# Nanobody design against a MafI family immunity protein

The target is a MafI family immunity protein from Pseudomonadota, possibly a single domain of it: MENEIQRTIISLIQRFRGRLADELLDDYQSTAEHGEWGVAFENLCEQLFEFDVFPSEQEFQNICELGESMKIDPQKWCFLAPPKS

The starting binder is a nanobody, numbered sequentially along its chain: QVQLQESGGGLEQAGDSLRLSCAASGLNFEDYPMGWFRQAPGKEREFVAYISPEGRITYYTNSVKGRFTISRDNAKNTVYLQMNSLKPEDTAVYYCARLPLLGDRDDEEDYDYWGQGTQVTVSS

Backbone model:
């Protein structure tokens, strides 16, 4: 259960390799590996927004599932929702 | 041990409404997305609806959009499927299932726990 959350956050972080700097993603991976799962998740979400990296629909579903499972305030991640045309 | 139990199935006429329930036991129900699938006679089991752990995101297969609503009550460890405007093609055994985080909502093989199903029959 705890290992599942940690593996899941790290998997999400790796999804964004090539779209955020490796230095940032390595830092978030290390943060998650030290048990700070919420911090890693929130940092990832803020940097996606800061650098205009827009998650796909599937990636946003993944972000939502993690945020909800960890009981993180939706305002920390819901701004990443894909725009509707 | 995760156990899922569907209930609420029955015989209905076209145009009627029916609500299915799925009670979960033995785990952190509120931490996982849930889905409904159905299997009509002679057909493969198909995805019907998905709901995220706290319900912010839902998805539906095209044939049920606007007629079916998935919801959940995490205090009762229960997921629901409200089925309105029933059609004969909705006749199937309906299954609820739990999806691990980051699983593919449309792929039944990604779901790790399943109920035994409840029969819904819709006559003309």
């Amino acid at each position: 259960m705890e290992n599942e959350i940690q593996r899941t956050i790290i998997s999400l972080i790796q999804r964004f390799r090539g779209r955020l700097a490796d230095e940032l993603l390595d830092d978030y991976q290390s943060t998650a590996e030290h048990g700070e799962w919420g911090v890693a998740f929130e940092n990832l979400c803020e940097q996606l927004f800061e650098f205009d990296v827009f998650p796909s629909e599937q990636e946003f579903q993944n972000i939502c599932e993690l945020g909800e499972s960890m009981k993180i305030d939706p305002q920390k991640w819901c701004f990443l929702a894909p725009p509707k045309s | 041990q995760v156990q899922l139990q569907e209930s609420g199935g029955g015989l209905e006429q076209a145009g009627d409404s029916l609500r299915l329930s799925c009670a979960a036991s033995g785990l952190n129900f509120e931490d996982y997305p849930m889905g409904w699938f159905r299997q009509a006679p002679g057909k493969e089991r198909e995805f019907v609806a998905y709901i995220s752990p706290e319900g912010r995101i839902t998805y539906y297969t095209n044939s049920v959009k606007g007629r079916f609503t998935i919801s959940r009550d995490n205090a009762k460890n229960t997921v629901y499927l409200q089925m309105n405007s029933l059609k004969p093609e909705d006749t199937a055994v309906y299954y609820c299932a739990r999806l691990p985080l980051l699983g593919d909502r449309d792929d039944e093989e990604d779901y790790d726990y399943w109920g035994q199903g409840t029969q819904v029959t819709v006559s003309s």

All structures and outcomes here are computed predictions about the interface, and none is measured.

## 1. p.Leu102Asn

Applied to the starting nanobody, p.Leu102Asn is predicted to favor binding. In CDR3, Leu102 packs against target Thr8 and Asn62, and its backbone hydrogen-bonds to target Glu65. Asparagine gives up the Thr8 contact, keeps the others and adds a hydrogen bond to Asn62, so an amide seems to suit this polar patch. Elsewhere, binder Leu101 gains a backbone hydrogen bond to target Glu4, and binder Arg56 meets target Cys78. This variant becomes the best design so far.

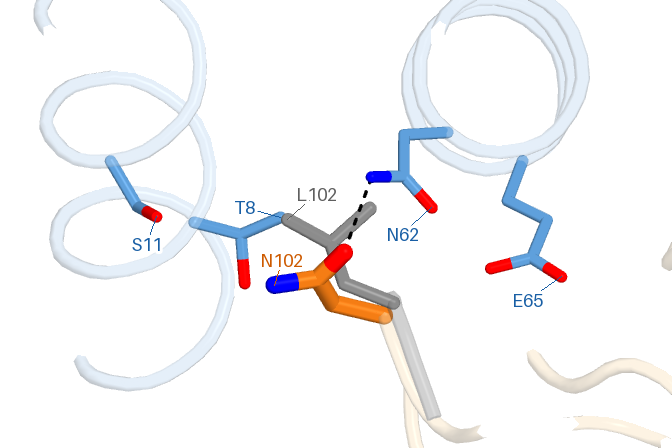
The p.Leu102Asn mutation, with the old side chain in gray, the new one in orange, and target Thr8, Ser11, Asn62 and Glu65 in blue. Here and below, any dashes link polar atoms that lie close in one sampled model; only those that persist from model to model count as bonds in the text.

## 2. p.Arg105Tyr

The mutation p.Arg105Tyr probably impairs binding. Arg105, in CDR3, hydrogen-bonds to target Gln61, whereas tyrosine only grazes that residue. A rigid ring presumably cannot place a donor where the long, flexible arginine does. Arg105 stays.

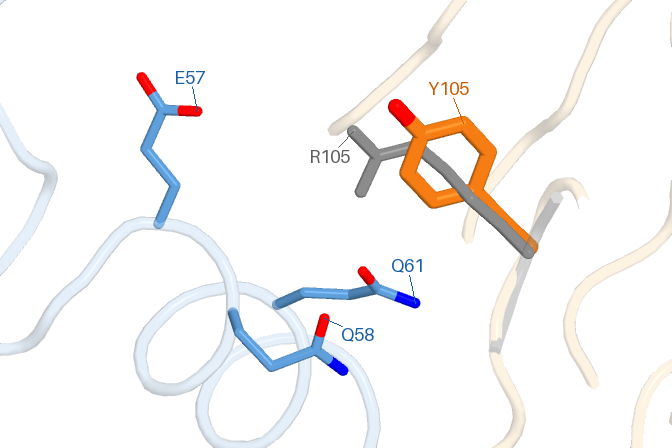
The p.Arg105Tyr mutation beside target Glu57, Gln58 and Gln61.

## 3. p.Asp31Val

Grafting p.Asp31Val onto the best design so far leaves its predicted grip on the target about the same. In CDR1, Asp31 rests against target Met1, forms a salt bridge with target Lys71 and makes a backbone hydrogen bond to target Ser69. Valine keeps only the backbone bond, which suggests that the aspartate side chain adds little on balance. The mutation is not adopted.

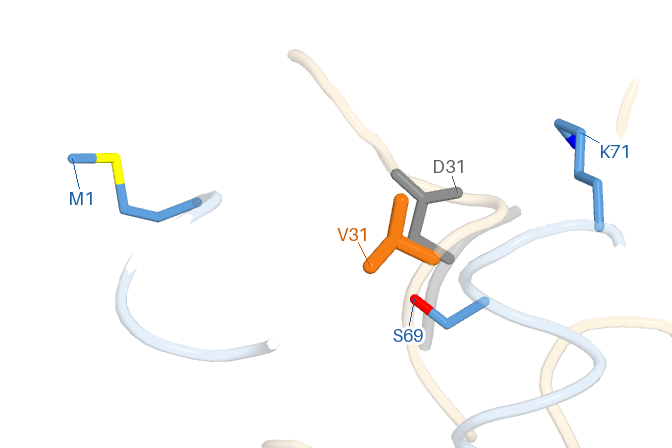
The p.Asp31Val mutation with target Met1, Ser69 and Lys71.

## 4. p.Asn102Thr

In the best design so far, p.Asn102Thr is predicted to strongly disfavor binding. No reliable complex emerges, so the new contacts are unknown. Threonine is shorter than asparagine and may fail to reach target Asn62. It also branches at the beta carbon, unlike both leucine and asparagine, which could disturb the backbone bond to target Glu65. Asn102 is retained.

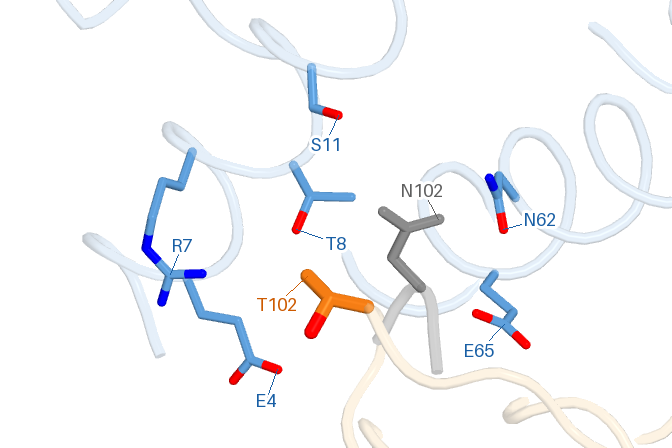
The p.Asn102Thr variant laid onto the earlier design's pose, near target Thr8, Asn62 and Glu65.

## 5. p.Ile57Tyr

The mutation p.Ile57Tyr probably makes little difference to binding. Ile57, in CDR2, sits against hydrophobic target Phe60 and Cys64. Tyrosine keeps Phe60 and trades Cys64 for packing against target Glu57 and Gln61, with a hydrogen bond to that glutamate. Other contacts shift too: binder Arg56 moves from target Cys78 to Pro74, for example. The gains and losses apparently cancel, and Ile57 remains.

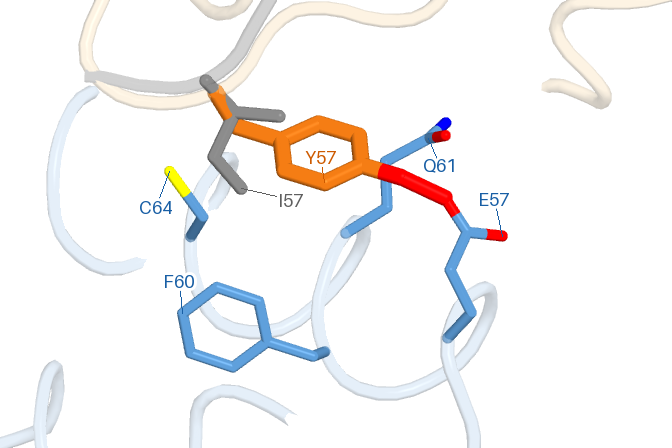
The p.Ile57Tyr mutation among target Glu57, Phe60, Gln61 and Cys64.

## 6. p.Arg105Leu

Introducing p.Arg105Leu greatly loosens the nanobody's predicted grip, and its position on the target becomes uncertain. A leucine side chain cannot replace arginine's hydrogen bond to target Gln61. That may contribute, but tyrosine loses the same bond at less cost, so it does not explain the size of the drop. The variant is discarded.

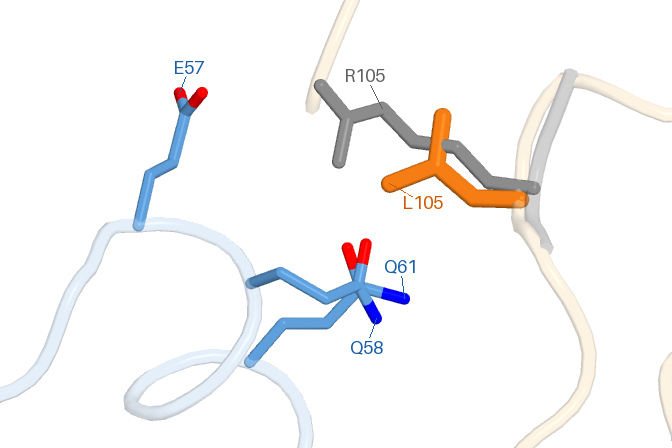
The p.Arg105Leu variant superimposed on the earlier design's pose, with target Glu57, Gln58 and Gln61.

## 7. p.Leu101His

Applied to the best design so far, p.Leu101His heavily disfavors modelled binding, leaving no trustworthy pose. Leu101, in CDR3, lies against target Glu4, Glu65 and Ser69, with a backbone hydrogen bond to Glu4. Although these neighbors are polar, a flat, polar imidazole may fit between them less well than an aliphatic side chain. Leu101 is kept.

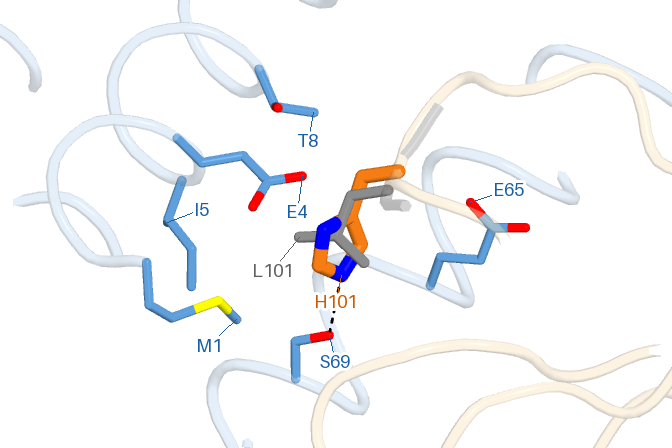
The p.Leu101His mutation with target Glu4, Thr8, Glu65 and Ser69.

## 8. p.Ile57Glu

The mutation p.Ile57Glu is expected to impair binding severely, and the complex cannot be modelled with confidence. Isoleucine covers target Phe60 and Cys64, a surface that also accepts tyrosine. Glutamate would bring a charge to this nonpolar spot on an already acidic helix, a likely reason for the loss. The variant is dropped.

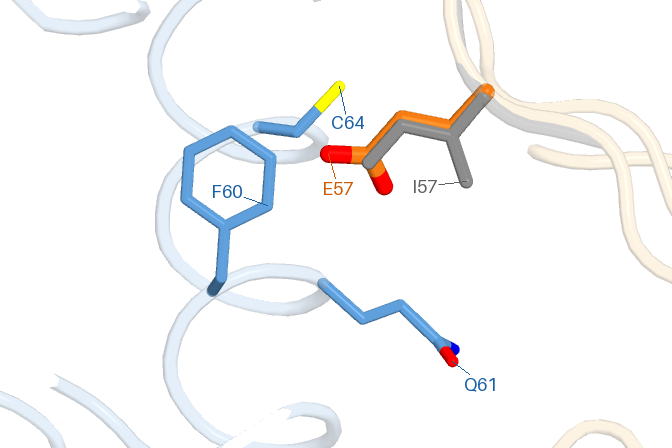
The p.Ile57Glu variant placed on the earlier design's pose, beside target Phe60, Gln61 and Cys64.

## 9. p.Glu54Leu

Grafting p.Glu54Leu onto the best design so far sharply weakens its computed hold, with no dependable binding geometry. Here Glu54, in CDR2, packs against target Glu68, bonds to it through the backbone and forms a salt bridge with target Lys71. Leucine cannot make that bridge and would put a hydrophobic group between charged residues, either of which could matter. Glu54 stays.

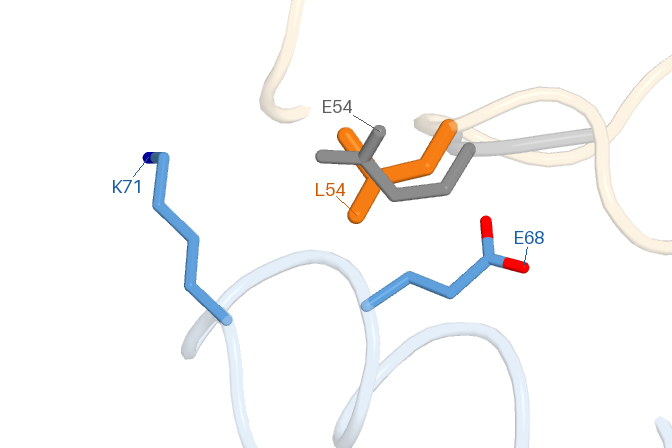
The p.Glu54Leu mutation next to target Glu68 and Lys71.

## 10. p.Asp31Ala

Applied to the best design so far, p.Asp31Ala is predicted to favor binding. Like valine, alanine loses the salt bridge to target Lys71 and keeps the backbone bond to target Ser69. Unlike valine, it preserves the packing against target Met1, and neighboring binder Glu30 takes over the bridge to Lys71. A small side chain may leave room for this arrangement. Ala31 is carried forward alongside Asn102.

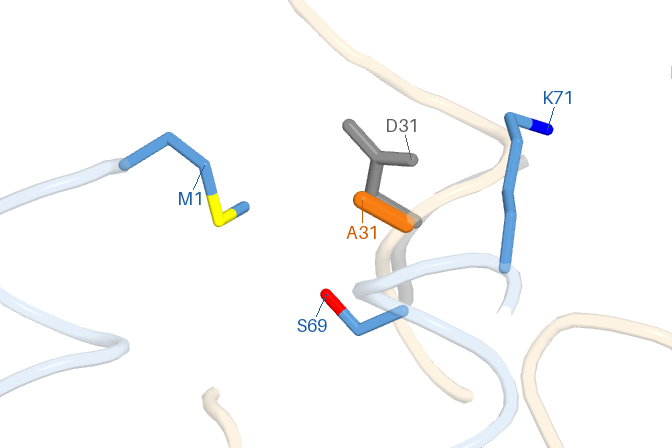
The p.Asp31Ala mutation beside target Met1, Ser69 and Lys71.

## 11. p.Arg105Tyr

With Ala31 in place, p.Arg105Tyr probably impairs binding. As before, arginine's hydrogen bond to target Gln61 gives way to a glancing contact. The preference for arginine thus seems independent of the change in CDR1, and Arg105 is kept.

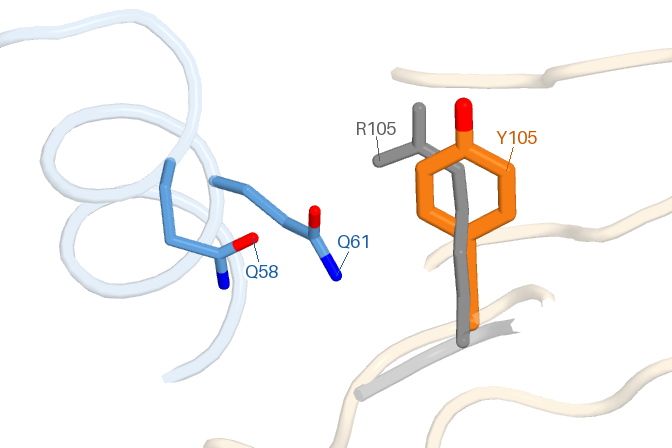
The p.Arg105Tyr mutation near target Gln58 and Gln61.

## 12. p.Pro100Ala

Introducing p.Pro100Ala loosens the nanobody's predicted grip. Pro100, in CDR3, only brushes target Glu4 and Glu65, and alanine brushes Glu4 alone. Next door, binder Leu101 loses its packing against Glu65. Proline restricts the backbone, so its role may be to hold that leucine in position. Pro100 remains.

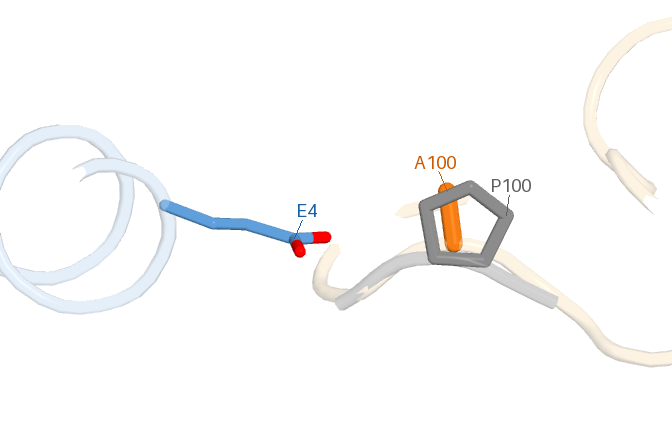
The p.Pro100Ala mutation with target Glu4.

## 13. p.Ile57Tyr

In the design that now carries Ala31, p.Ile57Tyr is predicted to be roughly binding-neutral. This time tyrosine keeps isoleucine's contacts with target Phe60 and Cys64 and also reaches target Trp77. The site evidently has room for a ring, but the extra contact brings no clear benefit. The mutation is not taken up.

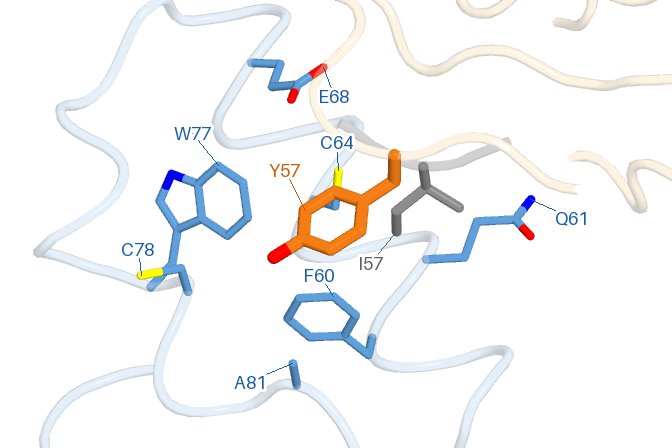
The p.Ile57Tyr mutation among target Phe60, Cys64 and Trp77.

## 14. p.Gly55Arg

The mutation p.Gly55Arg probably impairs binding drastically, as no credible pose is found. Gly55, in CDR2, scarcely meets target Glu68, so direct contacts do not explain the result. Glycine permits backbone angles that are costly for other residues, and it may shape the turn that presents binder Glu54 and Arg56 to Glu68. Gly55 is retained.

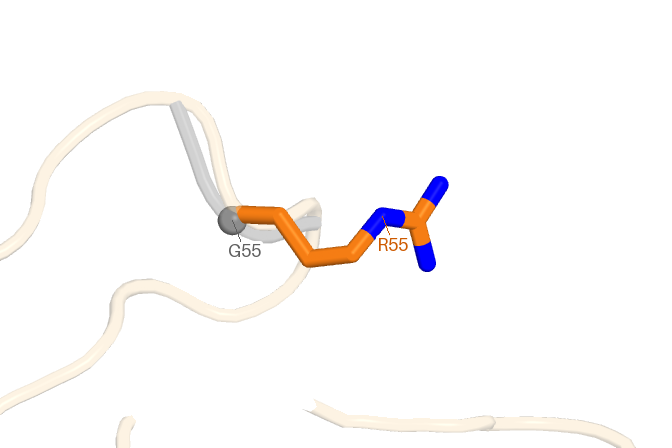
The p.Gly55Arg mutation, with no target residue close enough to be drawn.

## 15. p.Gly103Asn

Grafting p.Gly103Asn onto the best design so far leaves its modelled grip essentially unchanged. At this CDR3 position, both glycine and asparagine merely skim target Gln58 and Gln61. The amide appears to be tolerated without finding a partner, and the design keeps Gly103.

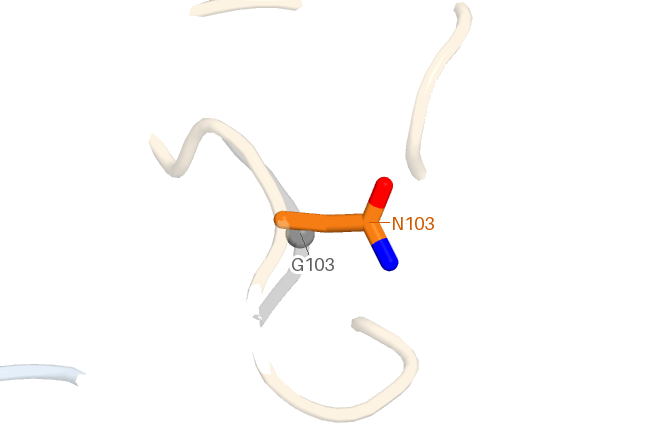
The p.Gly103Asn mutation, with no target residue near enough to show.

## 16. p.Ile57Leu

Applied to the best design so far, p.Ile57Leu is predicted to favor binding. Leucine keeps isoleucine's packing against target Phe60 and Cys64 and adds target Gln61. Tyrosine in variant 5 also reaches Gln61 without benefit, so the advantage may lie in how leucine's shape fits all three residues at once. Leu57 joins Ala31 and Asn102.

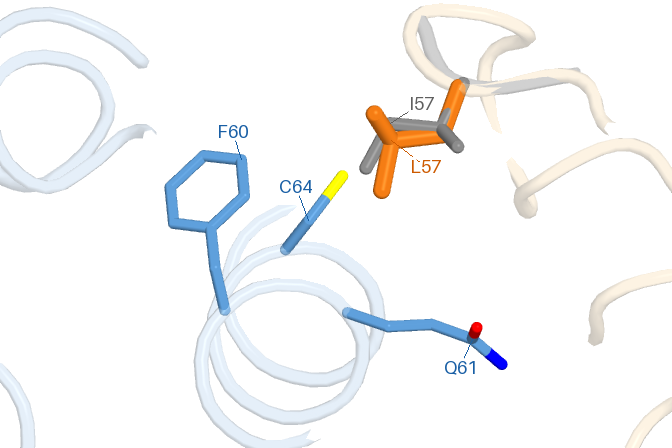
The p.Ile57Leu mutation against target Phe60, Gln61 and Cys64.

## 17. p.Arg105Thr

The mutation p.Arg105Thr probably impairs binding. Threonine is polar but seems too short to reproduce arginine's hydrogen bond to target Gln61, which it touches only lightly. Binder Tyr59 also loses its packing against target Glu57, and a new contact between binder Arg56 and target Cys64 apparently fails to compensate. Arg105 stays.

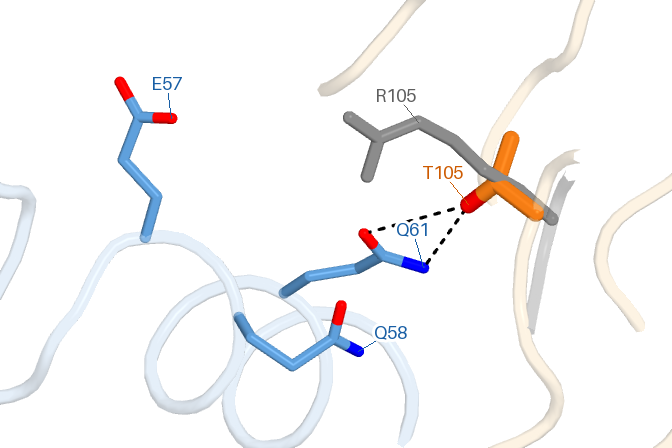
The p.Arg105Thr mutation beside target Glu57, Gln58 and Gln61.

## What the predictions favor

The best design overall is variant 16, which combines p.Asp31Ala, p.Ile57Leu and p.Leu102Asn. Its interface is confidently modelled, and it is predicted to bind far better than the starting nanobody.

Its sequence is: QVQLQESGGGLEQAGDSLRLSCAASGLNFEAYPMGWFRQAPGKEREFVAYISPEGRLTYYTNSVKGRFTISRDNAKNTVYLQMNSLKPEDTAVYYCARLPLNGDRDDEEDYDYWGQGTQVTVSS

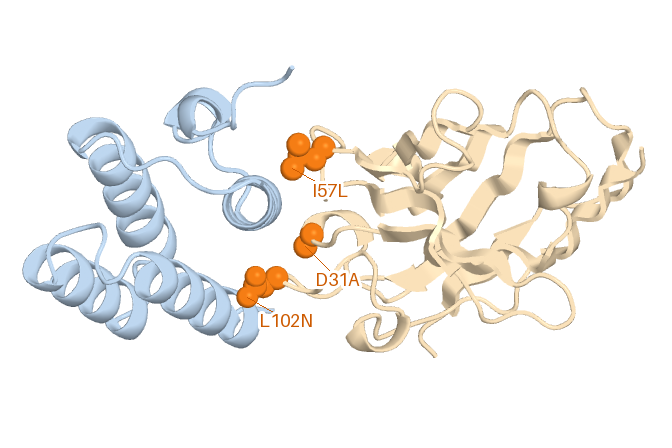
The whole final complex, with the target in pale blue, the binder in pale orange and the side chains that differ from the start as orange spheres.

The modelled interface centers on the target's helical stretch from Glu57 to Ser69, supported by Met1, Glu4, Thr8 and Lys71. In CDR3, the predictions favor leucine at binder 101 against target Glu4 and Glu65, asparagine at 102 to bond with target Asn62, and arginine at 105 to reach target Gln61. In CDR2, they favor an uncharged, hydrophobic residue at 57 over target Phe60 and Cys64, with leucine the best of those tried, and glutamate over leucine at 54. In CDR1, they favor a small residue at 31, with binder Glu30 pairing with target Lys71.

Binder Tyr32 and Tyr50 hydrogen-bond to target Glu4 and Glu65 respectively, and binder Ser52 and Arg56 bond to target Glu68, though none of these positions is varied here.

The predictions argue against a negative charge at binder 57, histidine at 101, threonine at 102, and tyrosine, leucine or threonine at 105. They also favor keeping binder Gly55 and Pro100, which make little contact themselves but probably shape the loops that carry the interface.